# Shaping a minibinder against a cupin surface

This site on a cupin type-2 domain-containing protein from Alphaproteobacteria poses a problem of mixed chemistry. Nonpolar side chains lie among histidines, acidic residues and exposed backbone, so a binder has to cover the greasy parts without stranding polar groups that would otherwise bond to water. Every structure here, and every conclusion about binding, comes from computational prediction rather than measurement.

Target sequence: MRIMRFEDARSYDAADHFGMHGLRLFPPVGEEPQGGALICGVSHFLPGGGAQMKASPRVRFYFLLSGEITIGTNGSADILKKNDSCMIPPGEQRSILNHTNDVATMLVVIAEE

Starting binder, 71 residues: MKTADELLEELSKNPEFELTIQKQGDTWNVLVNSKVPGKFKRRILYLKDDYELYWKEIQPRLWYFRIRRRQ

Folding the sequences together gives this model.
Amino acid sequence: MRIMRFEDARSYDAADHFGMHGLRLFPPVGEEPQGGALICGVSHFLPGGGAQMKASPRVRFYFLLSGEITIGTNGSADILKKNDSCMIPPGEQRSILNHTNDVATMLVVIAEE
Amino acid sequence: MKTADELLEELSKNPEFELTIQKQGDTWNVLVNSKVPGKFKRRILYLKDDYELYWKEIQPRLWYFRIRRRQ
């Protein structure tokens, strides 16, 4: 069993994200992902912050901890509210936009296949 | 005195603070990752005469600040 204490979690830079502060939970910053493992982080999006429309070869799971956020995919969009979740299959594009005037906080889990 | 842009640039060079900044019009939205967020707050308070200020703790070491130029 491995425990990540919040005070030990480190921030990381995420490509194609803007107005966002990401905390890596697992694997910790400086460790490489291993096959069959989860990549877990907490993302804080400023008003107007988000991520560019982009696909991943990995499934992505989002759970909104606080605030609201717009998730766009394949020509459509929907709003996640607190405690909502979504799953984005491999190869599907998604964008993220904090359309509100407050910080949105989201748990991000990416499954290694 | 200093503008929000000048003060935030100065504070971004301080290794005690990791800043994420998103400006929208006359508003600066800032996330501060720091072991000493109160020190950042005290510096921002120098803007109070020319800017509306709002802040809250998001996580123990991550604070949100909104700095908006007064009319």

The binder meets the target with four strands. On strand 1, E18 hydrogen-bonds to target S11, while T20 and Q22 lie against target G19 and L46. Strand 2 sets N29 and L31 beside that same leucine and bonds to target H21 through N33. On strand 3, K56 forms a salt bridge with target D102, I58 meets target V103 and Q59 rests on target F6. Strand 4 supplies L62, Y64 and R66.

Each trial makes one or more replacements in the current lead, the best binder so far. They are carried forward only if predicted binding improves.

## Strands 3 and 4 and their neighbours

Trial 1. Carrying Q59D+R68K, the binder is predicted to attach to the target more firmly. On strand 3, D59 rests against target F6 just as the glutamine does, and neither arginine nor lysine at position 68 keeps a lasting contact. Position 59 becomes shorter and negatively charged, but the contacts do not explain the gain or show which replacement supplies it. Both enter the current lead.

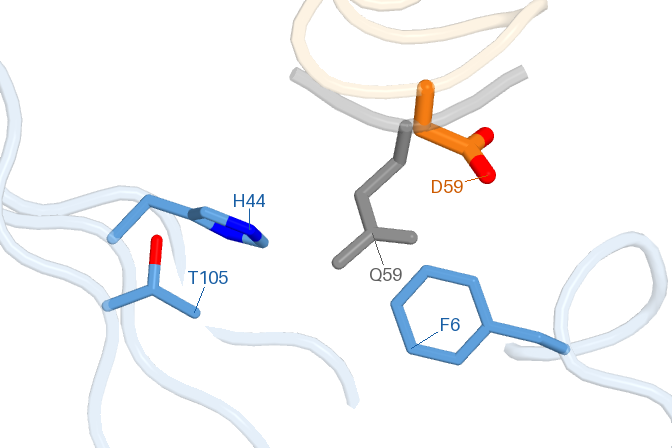
Q59D beside target F6, H44 and T105, with the old side chain in gray, the new one in orange and target residues in blue. Here and below, any dashes link polar atoms that lie close in one sampled model; the text counts only contacts that most of the models share.

Trial 2. R66I is expected to leave the binder holding the target less tightly. The arginine on strand 4 hydrogen-bonds to the backbone of target N101. Isoleucine has no side-chain donor and finds no stable partner, and binder Y64 also loses touch with target P47. This spot seems to suit a long, polar side chain.

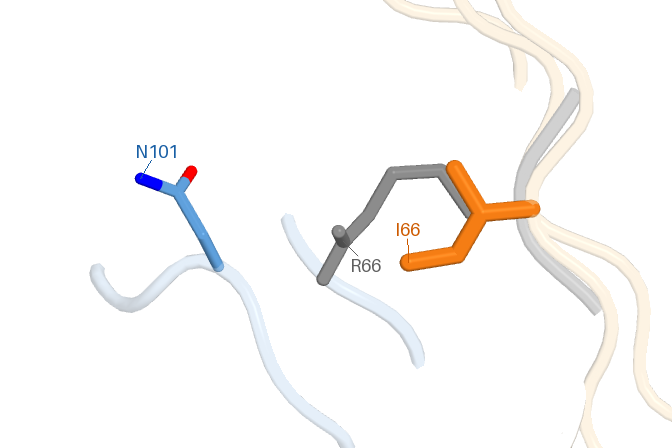
R66I with target N101.

Trial 3. The computed affinity of the I58Y variant, set against the current lead, comes out about even. Tyrosine preserves the strand 3 contact with target V103 and adds a hydrogen bond to target D102. Around target H21, binder T20 and L31 gain contact while L62 loses it. Extra hydrogen bonds need not pay, perhaps because their partners must first give up water. I58 stays.

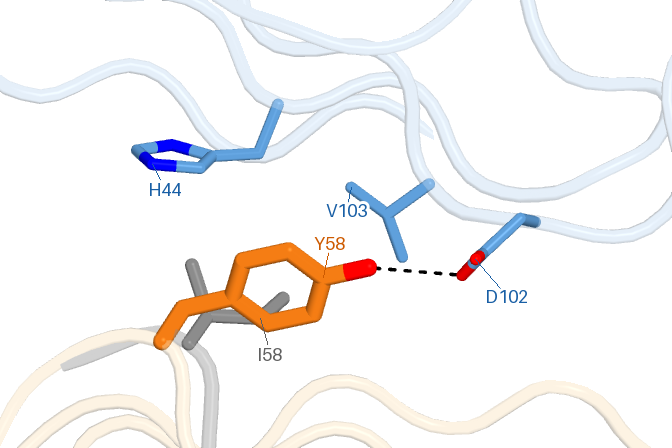
I58Y with target H44, D102 and V103.

Trial 4. With V30L+N33S+I58L+R61N, the binder is predicted to attach far less firmly. On strand 2, serine only grazes target H21, losing the asparagine's hydrogen bond, and in the loop, N61 drops the arginine's bond to the backbone of target E7. Binder L58 reaches target H44 as well as V103, while position 30 stays marginal. Binder E18 also lets go of target S11. The lost polar links may account for the decline, but no single replacement can be blamed.

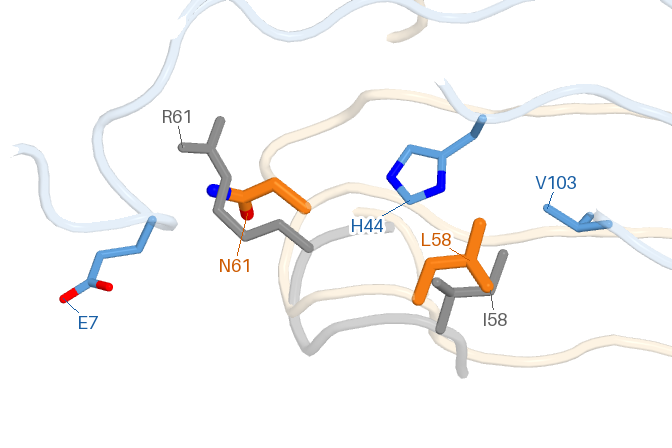
I58L+R61N with target E7, H44 and V103.

## The face over target L46 and P47

Trial 5. In the model, N29P+L31R leaves the binder binding much less tightly. In the current lead, these strand 2 residues together cover target H44, L46 and P47, whereas the variant cannot be placed reliably on the target. Proline removes a backbone hydrogen-bond donor and tends to disrupt strands, while arginine brings a charge to a largely nonpolar contact. Either could be responsible.

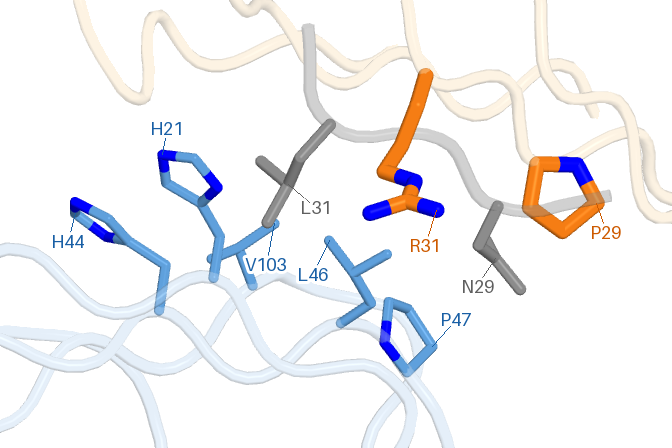
N29P+L31R with target H21, H44, L46, P47 and V103.

Trial 6. The predicted affinity of D59N+Y64K falls far behind that of the current lead. The tyrosine on strand 4 spans target L46, P47 and V103, and of these lysine retains only V103. It does pair with target D102, but binder K56 loses its own salt bridge there. Binder N59 adds a bond to target H44, and binder N33 shifts from target H21 to S11. Losing the ring's broad coverage is a plausible cause, though it is not isolated here.

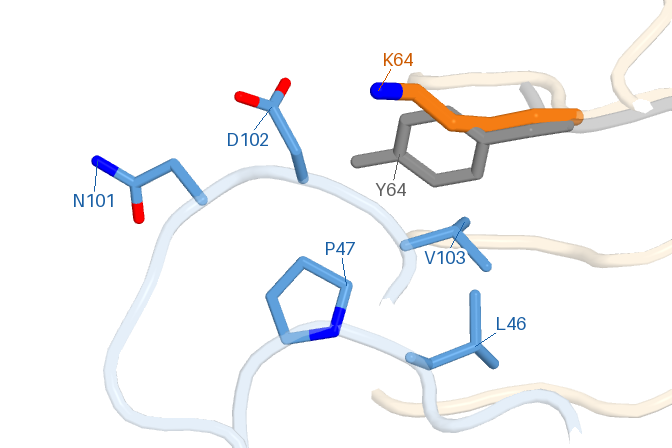
Y64K with target L46, P47, D102 and V103.

## The binder's loop and strand 1

Trial 7. Carrying R61I, the binder is expected to attach with about equal firmness. This loop position trades a hydrogen bond to the backbone of target E7 for packing against the same residue, and binder E18 gains contact with target H21. The arginine's bond appears dispensable, at least when packing takes its place. With nothing gained, R61 remains.

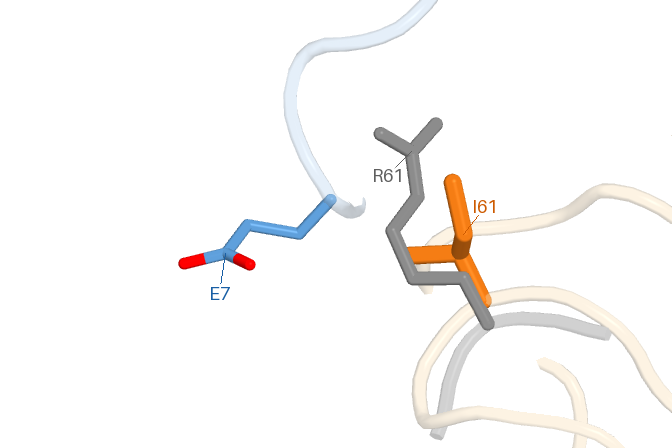
R61I with target E7.

Trial 8. E18D probably leaves the binder holding less tightly, according to the prediction. Glutamate on strand 1 hydrogen-bonds to target S11, whereas aspartate merely brushes target S11 and H21. The charge is the same and the side chain is one methylene shorter, which suggests that reach matters here.

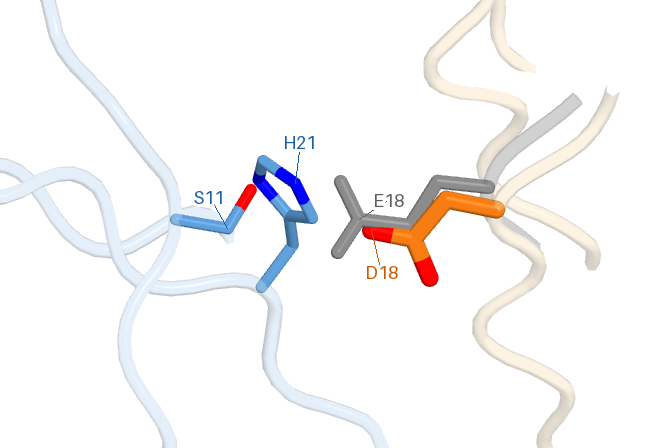
E18D with target S11 and H21.

Trial 9. The modelled affinity of the Q22N variant comes out ahead of the current lead's. Both amides lie against target G19 and L46, but glutamine bonds to the backbone of target G48 and asparagine to that of target P47. Further along strand 1, binder E18 gains contact with target H21. The shorter amide may let the strand settle more comfortably against this stretch of backbone. Q22N is carried forward.

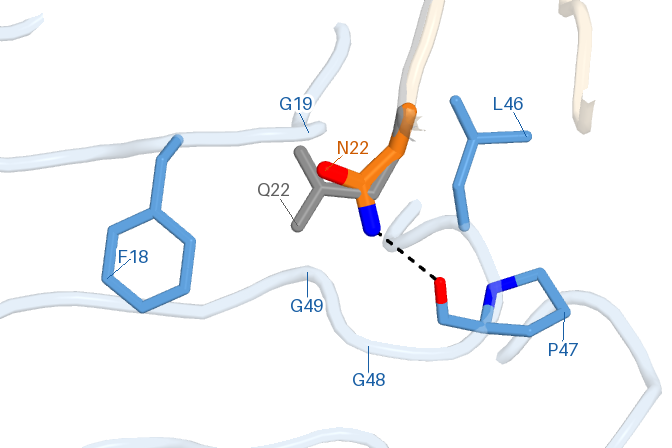
Q22N with target G19, L46, P47 and G48.

## Around target H21 and H44

Trial 10. Bearing E18S+D59K, the binder is predicted to attach far less firmly. Serine gives up the glutamate's contacts with target S11 and H21, again consistent with a need for reach. The lysine looks productive, bonding to the backbone of target F6 and A9 and touching target L23. However, binder N33 loses its bond to target H21, and binder R61 its bond to target E7. New contacts can accompany a poorer overall fit, and the two replacements' effects cannot be separated.

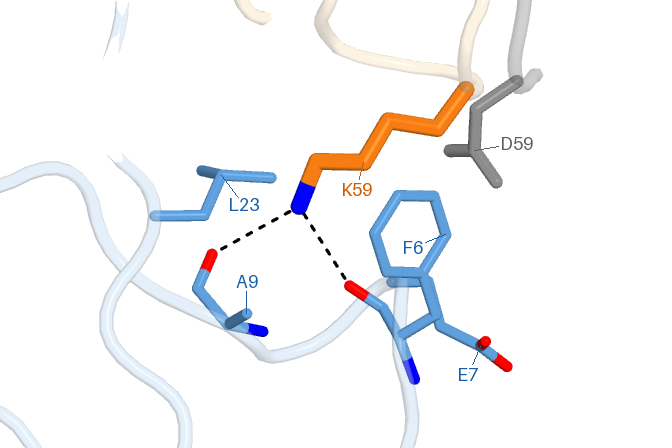
D59K with target F6, E7, A9 and L23.

Trial 11. I58V+L62Q is computed to leave the binder less tightly bound. Valine still meets target V103. On strand 4, glutamine keeps the leucine's contact with target H44 and hydrogen-bonds to both that histidine and target H21. Meanwhile binder N33 loses its bond to H21, and strand 1 loses packing against target M20 and H21. The new amide may compete with existing partners, although the smaller valine could also contribute.

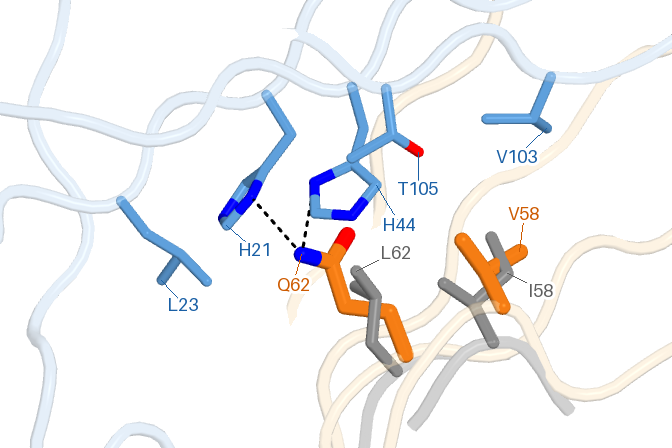
I58V+L62Q with target H21, H44 and V103.

Trial 12. Set against the current lead, T20V+V30I+N33Y+L45E comes out ahead in predicted affinity. Valine swaps threonine's hydroxyl for a methyl group, keeping contact with target G19, M20 and L46 and adding H21. Tyrosine forgoes the asparagine's bond to target H21, but lies against target H21 and L23 and reaches the backbone of target A9 with a hydrogen bond. Binder E18 now bonds to the histidine instead, while binder N22 slips off target G19.

Binder I30 hardly meets the target, and E45, on helix 2, has no lasting contact. Better packing around target H21 is therefore a likely explanation, though the credit belongs to the set. All four replacements join the current lead.

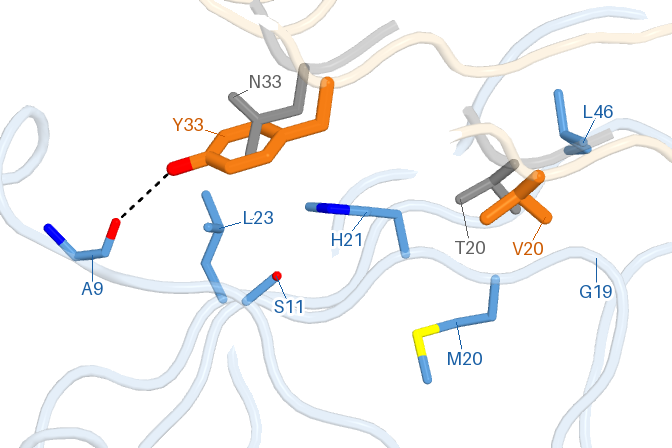
T20V+N33Y with target A9, G19, M20, H21, L23 and L46.

Trial 13. Carrying V20T+D59Q, the binder is expected to attach much less firmly. Both positions return to their starting residues. Threonine keeps target G19 and L46 but loses M20 and H21, while glutamine still rests on target F6. The bonds from binder E18 to target H21 and from binder R61 to target E7 also disappear. This fits a preference for valine at position 20, but losing the aspartate may matter too.

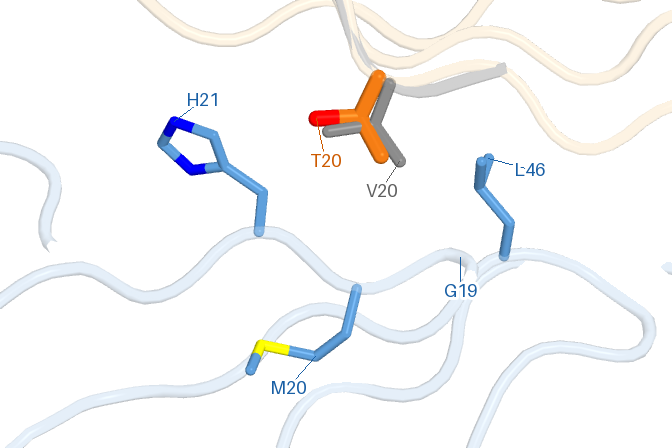
V20T with target G19, M20, H21 and L46.

Trial 14. By prediction, V20T+I30V+D59Q+P60K leaves the binder binding less tightly. Threonine again misses target H21, and binder E18 again loses its bond there. This time contact with target M20 survives, and binder Q59 bonds to target H44, which may be why the decline is milder than in the previous trial. Binder V30 and the loop residue K60 only skim the target.

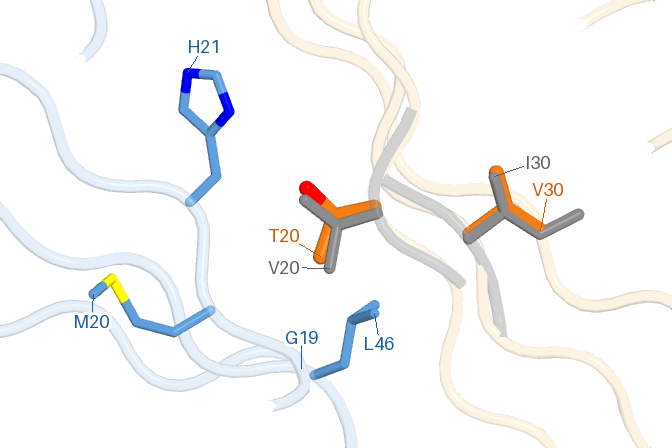
V20T+I30V with target G19, M20, H21 and L46.

## The side chains surrounding target L46

Trial 15. The computed affinity of I30H+L31R lands far behind that of the current lead. On strand 2, I30 scarcely reaches target L46, whereas L31 sits against target H44 and L46. The variant yields no trustworthy bound arrangement, so its contacts are unknown. Both trials containing L31R end this way, which points to the arginine, although it is not tested alone.

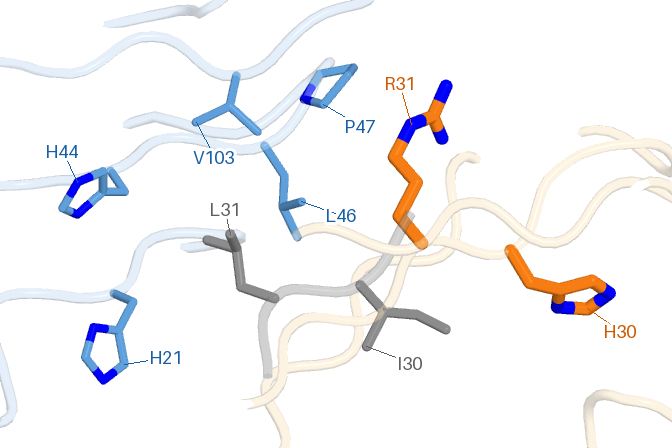
I30H+L31R, laid onto the earlier design's pose, with target H21, H44, L46, P47 and V103.

Trial 16. With N22Q, the binder is predicted to attach less firmly. Asparagine touches target L46 and bonds to the backbone of target P47. Glutamine bonds instead to the backbone of target G19 and G48, and both it and binder V20 lose contact with the leucine. This reversal of trial 9 supports the shorter amide in a second sequence background.

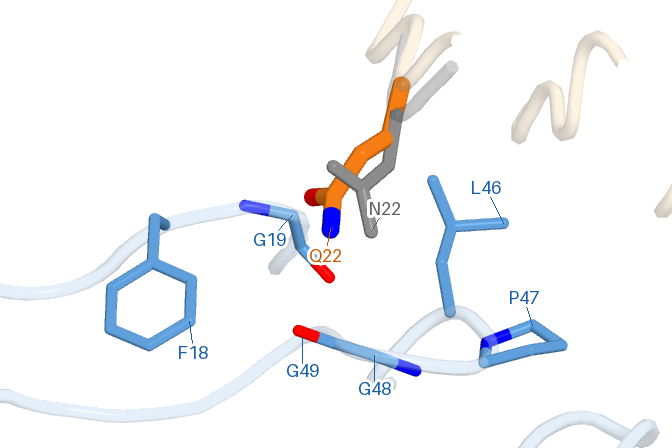
N22Q with target G19, L46, P47 and G48.

Trial 17. Y64V is expected to loosen the binder's hold on the target. Valine retains target V103 but does not span target L46 and P47 as the ring does. Binder V20 also parts from target L46, and binder K56 loses its salt bridge to target D102. Nonpolar character alone seems insufficient on this part of strand 4, since valine leaves the same surface uncovered as lysine does.

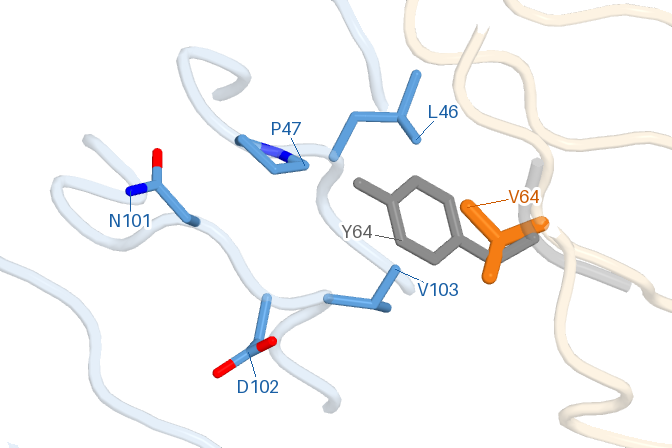
Y64V with target L46, P47, D102 and V103.

Trial 18. The modelled affinity of V20F+N22Q, set against the current lead, comes out far behind. Both new strand 1 residues keep their predecessors' contacts. The losses lie elsewhere, as binder E18, Y33 and R61 drop their hydrogen bonds to target H21, A9 and E7, respectively, although binder Y33 and L62 now touch target F6. The bulky phenylalanine may shift the binder's seating, but N22Q is unfavorable alone and may share the cost.

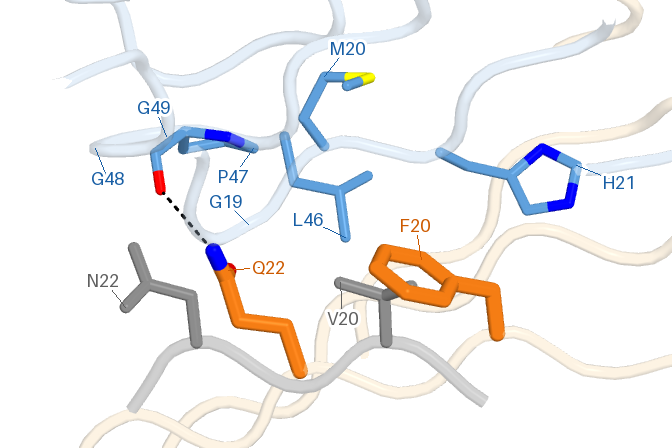
V20F+N22Q with target G19, M20, H21, L46 and P47.

## What this target wants from a binder

The best design overall comes from trial 12. It carries T20V+Q22N+V30I+N33Y+L45E+Q59D+R68K, has a confidently modelled interface, and is predicted to bind far better than the starting binder.

Final sequence: MKTADELLEELSKNPEFELVINKQGDTWNILVYSKVPGKFKRRIEYLKDDYELYWKEIDPRLWYFRIKRRQ

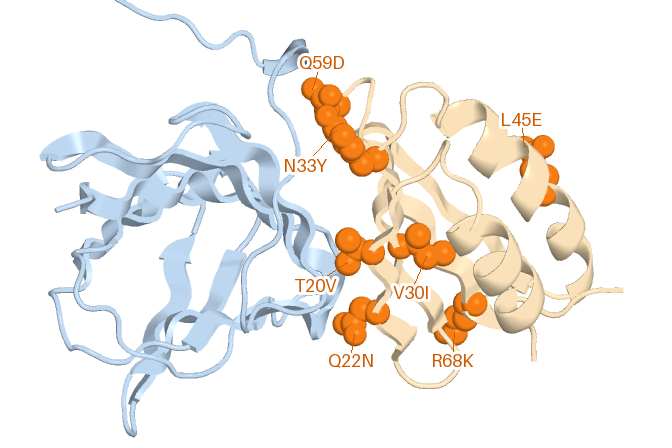
The whole final complex, with the target in pale blue, the binder in pale orange and side chains that differ from the start as orange spheres.

The predictions favor a closely fitted, largely nonpolar cover over target H21, H44, L46, P47 and V103. The binder provides it with a compact valine at position 20, leucines at 31 and 62, and a broad aromatic ring at 64, flanked by N29 and I58. Binder Y33 extends the cover to target L23. Support for Y64 comes from an isolated replacement, while the preferences at 20, 31, 33 and 62 are inferred from combined ones.

Around this cover, the predictions favor polar side chains of suitable length: glutamate at 18 for target S11 and H21, asparagine at 22 for the backbone of target P47, and arginine at 66 for the backbone of target N101. Binder K56 pairs with target D102, and binder D59 appears useful beside target F6, though neither contribution is isolated. Position 58 tolerates tyrosine, and position 61 tolerates isoleucine.

They argue against shortening binder E18, lengthening N22, removing the ring of Y64 or replacing R66 with isoleucine. With less certainty about the cause, they also disfavor arginine at 31, proline at 29, glutamine at 62, and a polar or bulky residue at 20. A new hydrogen bond or salt bridge is best judged together with the contacts it displaces, since several variants gain one and are still predicted to bind less well.